# Tuning a nanobody against tRNA 2-thiouridine synthesizing protein A

The target is tRNA 2-thiouridine synthesizing protein A from Rhodobacterales.

Target sequence: MTAGAEIDARGLLCPLPVLRLRKALLSLSPGARAVLIATDPAAIIDVPHFCAEAGHRLLGMQDRPDGARAYTVQRGPDPSPDIQTDMTP

Starting nanobody, numbered sequentially along the chain: EVQLVESGGGLVQPGGSLRLSCAASGRTSSIIATGWFRQAPGQEREFVALIMRSTGRTDYSDSAKGRFTISRDNAKNTVYLQMNSLKPEDTGVYFCAATVYSGGIDPYWGQGTQVTVSS

Predicted structure:
């Protein structure tokens, strides 16, 4: 059974949608997916930036009938506190 | 990689018009969306407008609606921002930005072009 997190951030503006996404992803295992639903147009820049900084994958974005945009993000691996992470995807 | 170069900024009186251009080069077919952001001195960057590369759908900030029009020419890999009825509060450095296909790639930014609206 695959359960993904869904984060409803409609009506919220930068930085709140990404902060909500970050919090939800911290509660998920690596490889799990979350869907951020946001109306802030800046999220189309902010979400890919967050994914690049945090090591997550932006799998896609889809316009919704209500005018929001759904961003599907796959949680990346945990950074190891004991080793340098220099692997590339 | 994508490189973005803005042009078309300048000094204009209130009520005037400017047309900004954002020319993209490199792997431009990977672009999902191109947008315009602006930043006044001492303030946070703010969203102005964006356009989806494949569908042409647009989004505008409340301050831009009715005065600004974003458009694209995919054959020239260029996105335009037509700014009409300019006000002093539109003053700032205007940056174009492009989000590319997934993989956790940071968005690309241009160098910025100055827009100054003063009486």
């Amino acid at each position: 059974m695959t359960a993904g997190a869904e984060i409803d951030a409609r009506g919220l503006l930068c930085p709140l949608p990404v902060l909500r996404l970050r919090k939800a992803l911290l509660s998920l295992s690596p490889g799990a997916r979350a869907v951020l639903i946001a109306t802030d147009p800046a999220a189309i820049i902010d979400v890919p930036h967050f994914c690049a900084e945090a090591g997550h994958r932006l799998l896609g974005m889809q316009d919704r009938p209500d005018g929001a945009r759904a961003y599907t993000v796959q949680r990346g691996p945990d950074p190891s506190p004991d080793i340098q992470t220099d692997m590339t995807p | 990689e994508v490189q973005l170069v803005e042009s078309g900024g300048g000094l204009v009186q209130p009520g005037g018009s400017l047309r900004l251009s954002c020319a993209a080069s490199g792997r431009t077919s990977s672009i999902i969306a191109t947008g315009w952001f602006r930043q006044a001195p001492g303030q946070e960057r703010e969203f102005v407008a964006l356009i989806m590369r494949s569908t042409g759908r647009t989004d505008y900030s409340d301050s831009a609606k009715g005065r600004f029009t974003i458009s694209r020419d995919n054959a020239k890999n260029t996105v335009y921002l037509q700014m009409n009825s300019l006000k002093p509060e539109d003053t700032g450095v205007y940056f174009c930005a492009a989000t590319v296909y997934s993989g956790g790639i940071d968005p690309y930014w241009g160098q910025g072009t100055q827009v100054t609206v003063s009486s």

Every structure and binding effect here comes from computer prediction rather than a laboratory test.

## 1. Position 52

Problem: Is M to K at position 52 harmful or helpful to the complex?

Solution: Very harmful, the prediction says. In CDR2, the binder's M52 rests against the target's R69, while the candidate has no reliable binding pose. Lysine would put one positive charge beside another, a likely source of trouble.

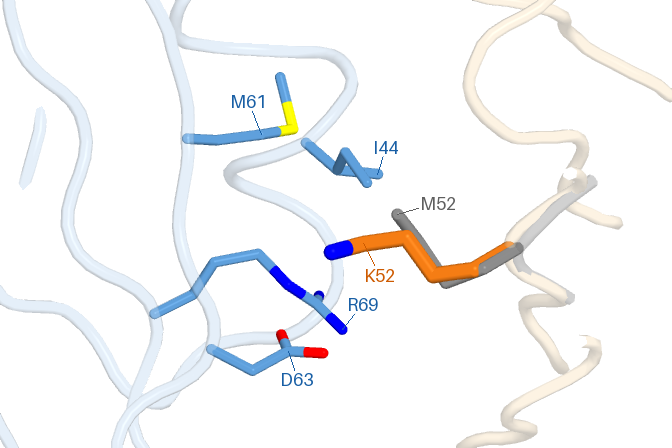
M to K at position 52, overlaid on the earlier pose near target I44, M61, D63 and R69, with the old side chain gray, the new orange and the target blue. In every panel, a dashed line is a polar contact in that particular model; only those that persist from model to model count as bonds in the text.

## 2. Position 57

Problem: Does R to Y at position 57 bind worse than the working design?

Solution: Yes, it is predicted to be far worse. The binder's R57, in CDR2, forms a salt bridge with target D63. Tyrosine cannot supply that charge, which may explain why no convincing complex emerges.

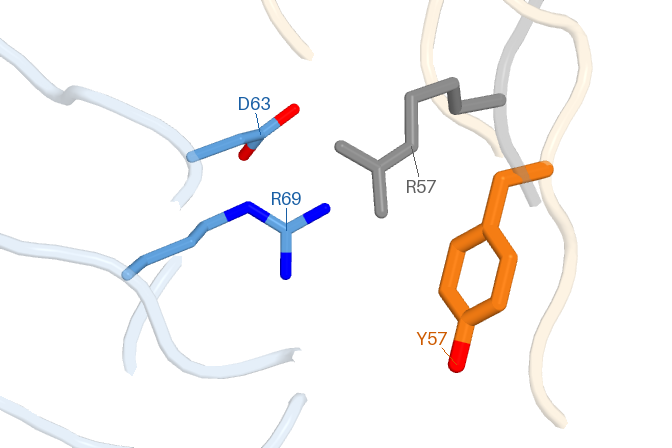
R to Y at position 57, with target D63 and R69.

## 3. Positions 52 and 57

Problem: With M to I at position 52 and R to H at position 57, does the binder become less sticky?

Solution: Yes, much less sticky in the prediction. The pose becomes uncertain. Branched isoleucine replaces the flexible methionine against target R69, and mostly neutral histidine replaces the partner of target D63. Either could be responsible.

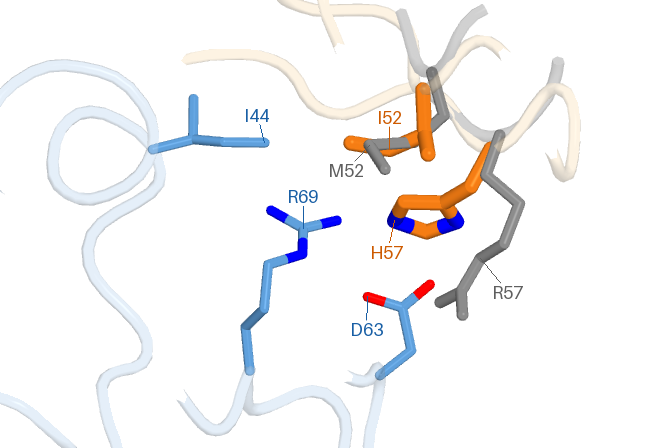
I52 and H57 overlaid on the earlier pose, with target I44, D63 and R69.

## 4. Positions 104 and 107

Problem: Together, do G to E at position 104 and P to A at position 107 harm or help?

Solution: They help greatly, by prediction, and this candidate becomes the working design. Both sit in CDR3. The binder's P107 lay against target I45, P48 and H49, and alanine keeps the last two. G104 grazed target A52, H56 and L58, whereas glutamate just reaches the target's R57.

The pose shifts too. Binder F47, L50 and T99 gain packing on target A42, I45 and I44 respectively. The binder loses I32's contact with target M61, R57's packing on target D63 and D59's salt bridge with target R69. A closer fit to the target's helical surface may outweigh these losses, but neither mutation can take the credit alone.

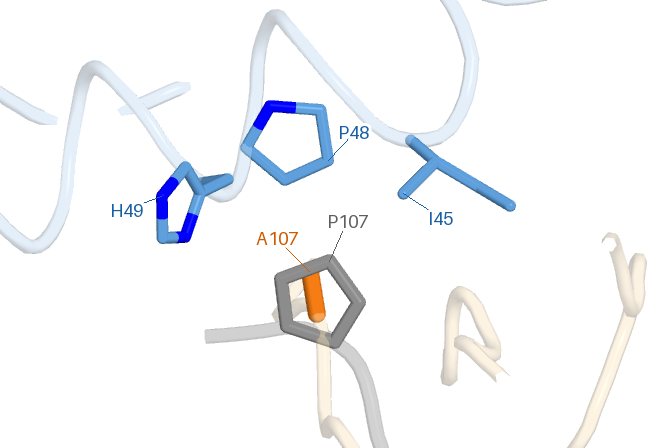
P to A at position 107, with target I45, P48 and H49.

## 5. Position 107

Problem: Is A to Y at position 107 a worse binder than the working design?

Solution: Yes, far worse as modelled. The binder's A107 tucks against P48 and H49 on a target helix. An aromatic ring probably needs more room than this spot offers, and the candidate finds no dependable pose.

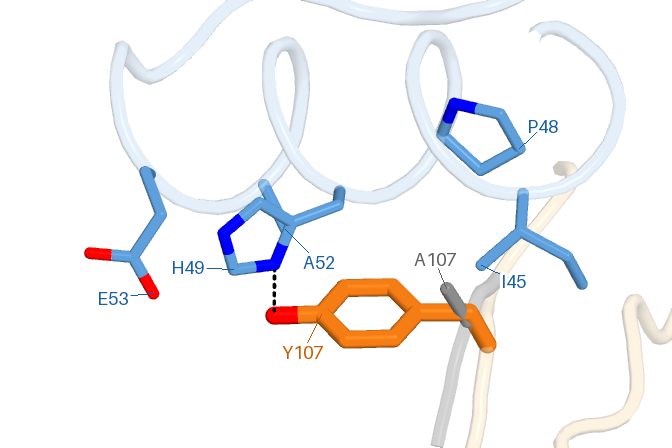
A to Y at position 107, with target I45, P48, H49, A52 and E53.

## 6. Position 99

Problem: Does T to N at position 99 make the binder less sticky?

Solution: No, it is predicted to be about equally sticky, so threonine stays. Both side chains let this CDR3 residue hydrogen-bond to the backbone of target I44, though its packing moves from I44 to M61. Binder R57 regains its salt bridge with target D63, while binder A33, L50 and M52 lose contacts with the helix. The changes seem to cancel.

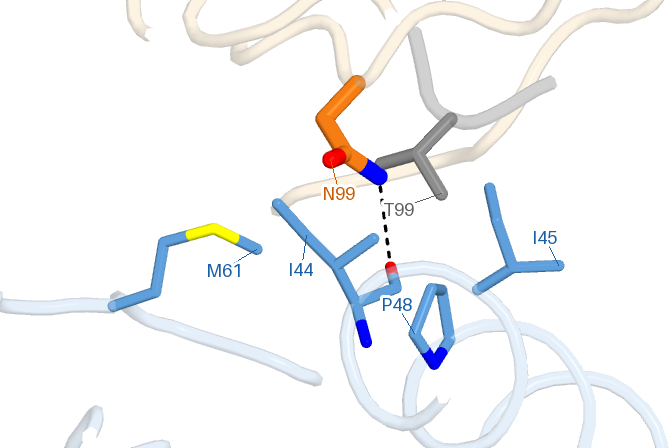
T to N at position 99, with target I44, I45, P48 and M61.

## 7. Position 50

Problem: Is L to Q at position 50 harmful or helpful?

Solution: Very harmful in the prediction. The binder's L50, in CDR2, covers target P41, I44 and I45, a nonpolar helical patch. With glutamine there is no trustworthy pose, plausibly because its amide would be buried with few hydrogen-bond partners.

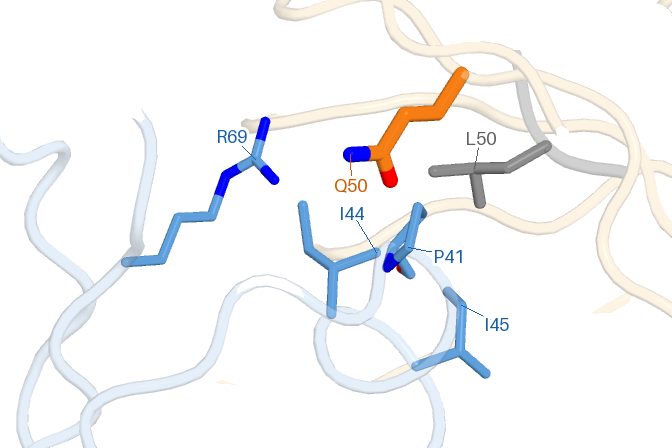
L to Q at position 50, with target P41, I44, I45 and R69.

## 8. Position 99

Problem: Does T to A at position 99 bind worse than the working design?

Solution: No, it is predicted to bind better, and it becomes the working design. Threonine packed on target I44 and hydrogen-bonded to its backbone, while alanine only brushes I44, I45 and M61.

The gain appears farther along CDR3. Binder E104 settles against target R57, and binder I105 forms a backbone hydrogen bond with L58 on a target strand. A smaller residue may let the loop seat better. That apparently outweighs lost packing by binder A33, L50 and M52, and binder R57 coming near the similarly charged target R69.

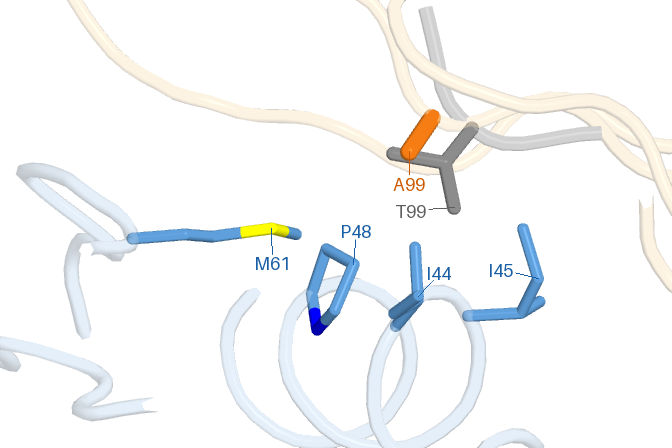
T to A at position 99, with target I44, I45, P48 and M61.

## 9. Positions 106 and 107

Problem: With D to E at position 106 and A to Y at position 107, is the binder less sticky?

Solution: Yes, far less, according to the prediction. Binder D106 only skims target P48, while A107 sits against P48 and H49. The candidate has no reliable pose. Tyrosine already had this effect alone, so we learn little about glutamate.

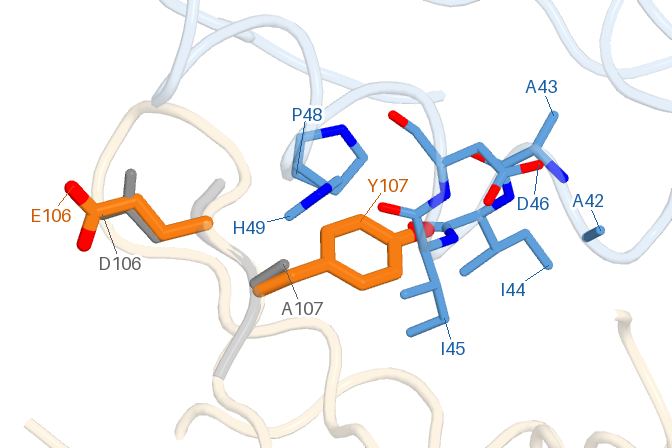
E106 and Y107 overlaid on the earlier pose, with target A42 through D46, P48 and H49.

## 10. Positions 50 and 107

Problem: Are L to Q at position 50 and A to W at position 107 harmful or helpful together?

Solution: The prediction is very harmful, with no credible pose. Glutamine again removes the leucine covering target I44 and I45, and tryptophan brings a double ring to target P48 and H49. Both are suspect, although only glutamine has been tested alone.

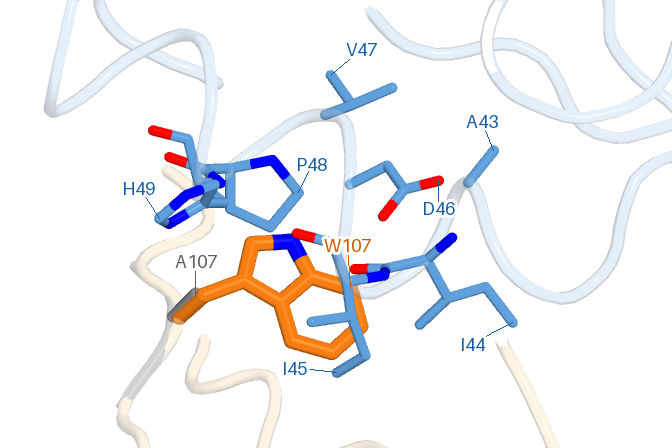
A to W at position 107, overlaid on the earlier pose, with target A43 through H49.

## 11. Positions 50 and 99

Problem: Is the candidate with L to P at position 50 and A to L at position 99 worse than the working design?

Solution: Yes, its predicted binding is far worse, and its pose is unresolved. Proline lacks leucine's reach toward target I44 and I45 and may distort the binder's backbone. Leucine at 99 could crowd target I44, I45 and M61, which alanine only brushes. The two effects cannot be separated.

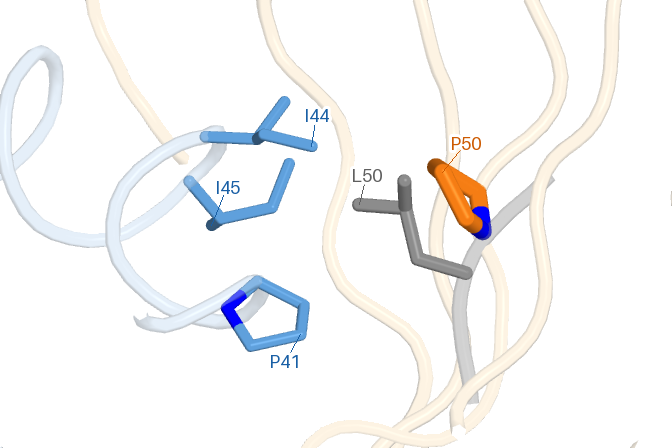
L to P at position 50, with target P41, I44 and I45.

## 12. Position 104

Problem: Does E to W at position 104 make the binder less sticky?

Solution: No, the prediction is about equally sticky, and glutamate stays. Binder E104 both packs against target R57 and forms a salt bridge with it. Tryptophan keeps only the packing. Aromatic rings pair well with arginine, which may compensate for the lost charge.

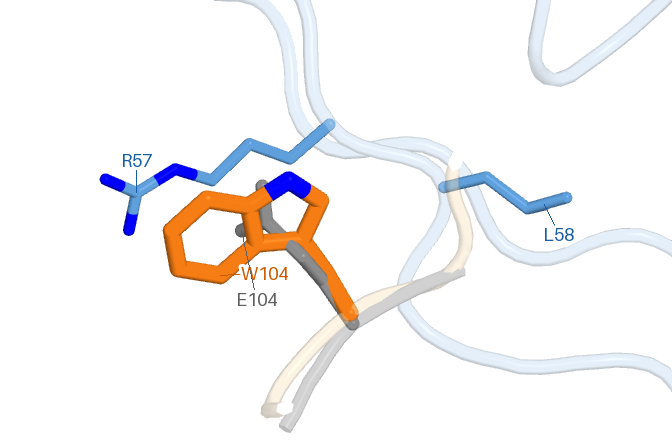
E to W at position 104, with target R57 and L58.

## 13. Position 105

Problem: Is I to L at position 105 harmful or helpful?

Solution: Very harmful, as computed. Binder I105 spans target helix and strand, touching P48, L58, G60 and M61. Leucine keeps only P48 and L58, and loses the backbone hydrogen bond to L58. Binder L50 and W109 also lose contacts, and new packing on target I44 does not compensate. The two side chains are isomers, so shape seems decisive.

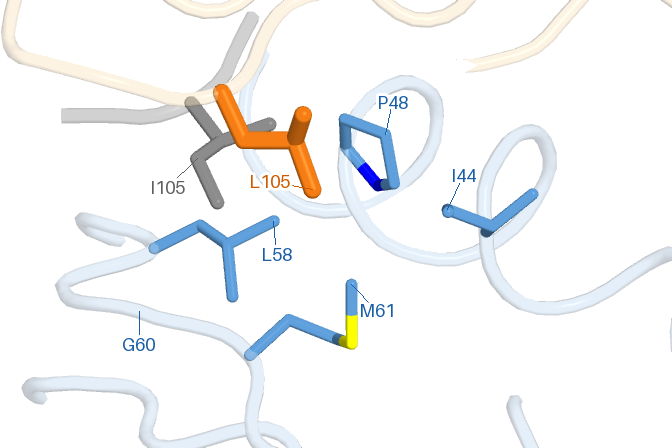
I to L at position 105, with target I44, P48, L58, G60 and M61.

## 14. Position 59

Problem: Does D to V at position 59 bind worse than the working design?

Solution: Yes, it is predicted to be worse. Aspartate and valine at this CDR2 position both rest on target P41, so the contacts do not explain the drop.

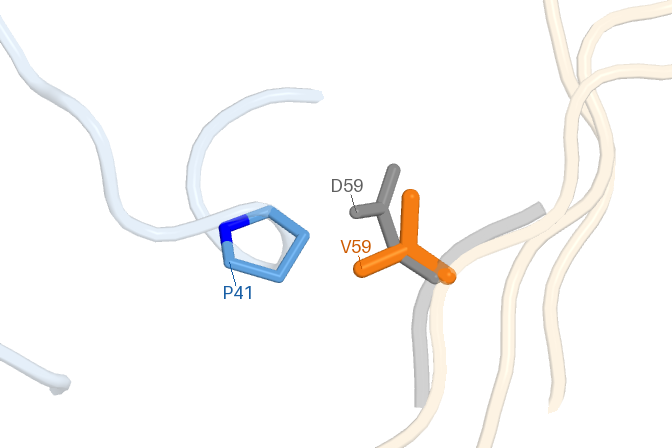
D to V at position 59, with target P41.

## 15. Position 57

Problem: With R to N at position 57, does the binder lose stickiness?

Solution: No, predicted binding is about the same, and arginine stays. Binder R57 now lies near the positive target R69, and asparagine removes that pairing without making a steady contact. The position probably matters less than it did when it bridged to target D63.

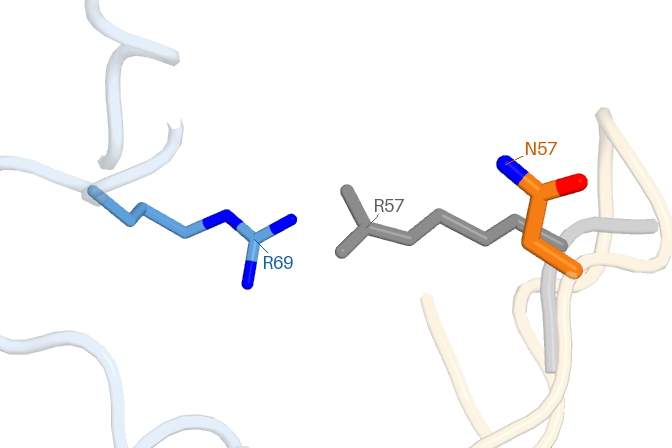
R to N at position 57, with target R69.

## 16. Position 107

Problem: Is A to G at position 107 harmful or helpful?

Solution: Neither; it is predicted to be roughly neutral, so alanine stays. Glycine gives up the packing on target P48 and H49, only grazing P48. Binder L50 trades target I45 for P41, while binder A33 and M52 pick up target I44 and R69. This site seems to tolerate shrinking much better than growing.

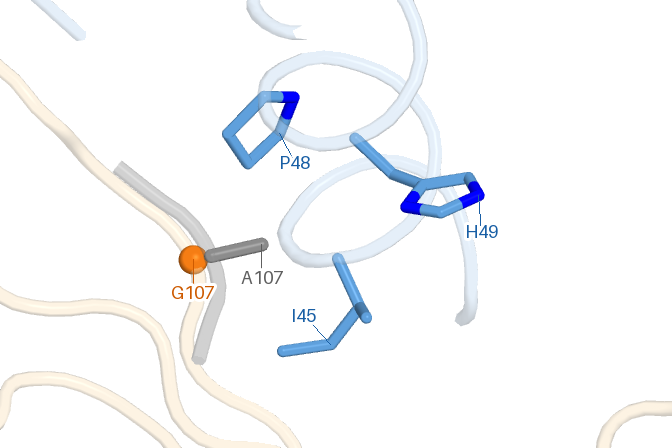
A to G at position 107, with target I45, P48 and H49.

## 17. Positions 105 and 106

Problem: Is the candidate with I to T at position 105 and D to S at position 106 worse than the working design?

Solution: Yes, the prediction is worse. Threonine, branched like isoleucine, keeps the backbone bond and packing on target P48, L58 and M61, but loses G60. Serine skims target P48 just as aspartate did. A smaller, more polar residue at 105 may be the cost, though serine could contribute.

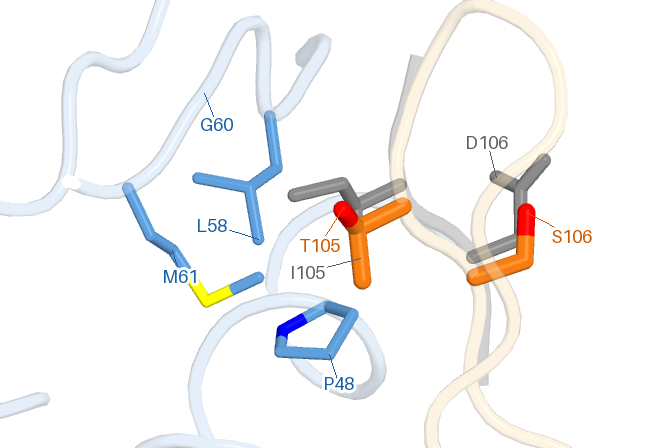
T105 and S106, with target P48, L58, G60 and M61.

## 18. Position 97

Problem: Does A to I at position 97 make the binder less sticky?

Solution: Yes, it is predicted to be far less sticky. At the base of CDR3, both residues touch target I45. With isoleucine, however, binder L50, I105 and A107 lose target I45, P48 and H49 respectively. The extra bulk may pry the binder off the helix, despite new contacts with target M61, D63 and G67.

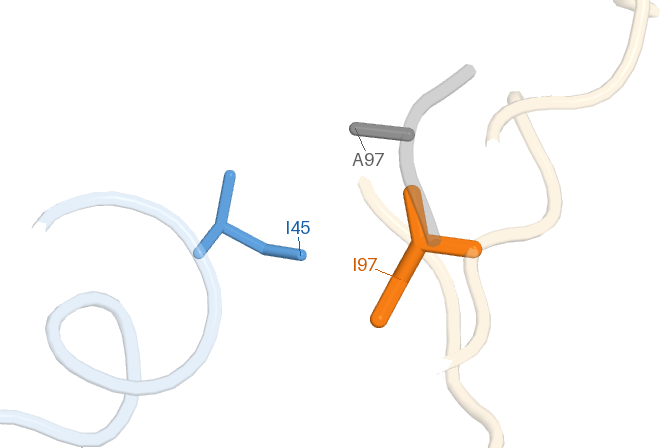
A to I at position 97, with target I45.

## 19. Position 107

Problem: Is A to K at position 107 harmful or helpful?

Solution: Very harmful in the prediction, leaving no dependable pose. A long, charged side chain replaces the methyl group against target P48 and H49. As with tyrosine, lack of space is the likely reason.

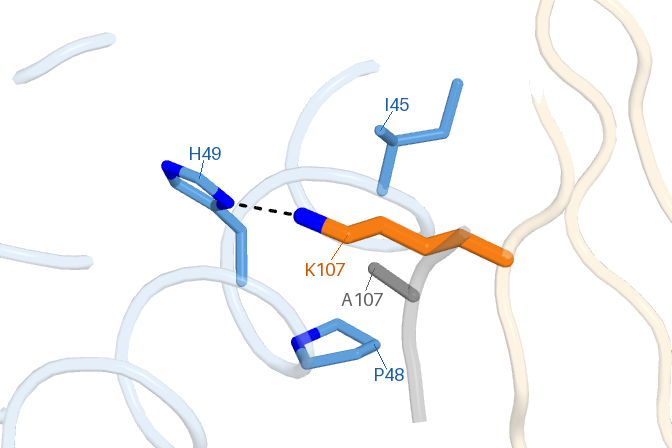
A to K at position 107, with target I45, P48 and H49.

## What this target wants

The best design is candidate 8, carrying T to A at position 99, G to E at position 104 and P to A at position 107. It has a confidently modelled interface and is predicted to bind far better than the starting nanobody.

Final sequence: EVQLVESGGGLVQPGGSLRLSCAASGRTSSIIATGWFRQAPGQEREFVALIMRSTGRTDYSDSAKGRFTISRDNAKNTVYLQMNSLKPEDTGVYFCAAAVYSGEIDAYWGQGTQVTVSS

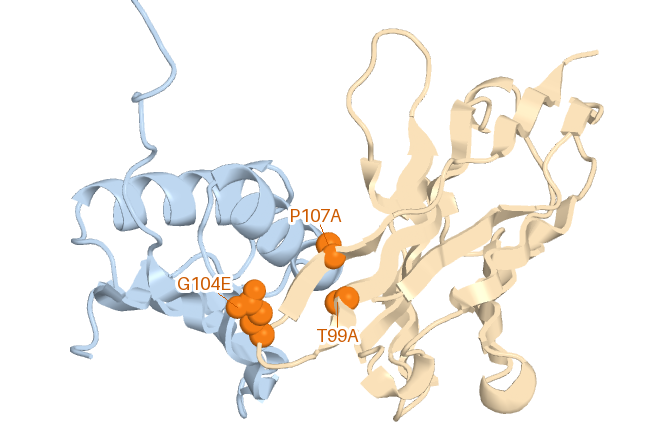
The final complex, with the target pale blue, the binder pale orange and the mutated side chains as orange spheres.

The predictions favor close, largely nonpolar packing on the target's helical surface from P41 to H49. Binder L50 covers target I44 and I45, supported by framework residues F37, F47 and W109, the last of which hydrogen-bonds to target H49. Binder position 105 favors isoleucine, which reaches from helix to strand while its backbone bonds to target L58.

Around these anchors, small side chains fare best: alanine at binder positions 97 and 99, and alanine or glycine at 107. Position 104 accepts glutamate or tryptophan against target R57, and binder position 57 accepts arginine or asparagine in the final pose.

The predictions argue against bulk at binder positions 97 and 107, glutamine at 50, leucine at 105, valine at 59 and, at least in the starting pose, lysine at 52 or tyrosine at 57.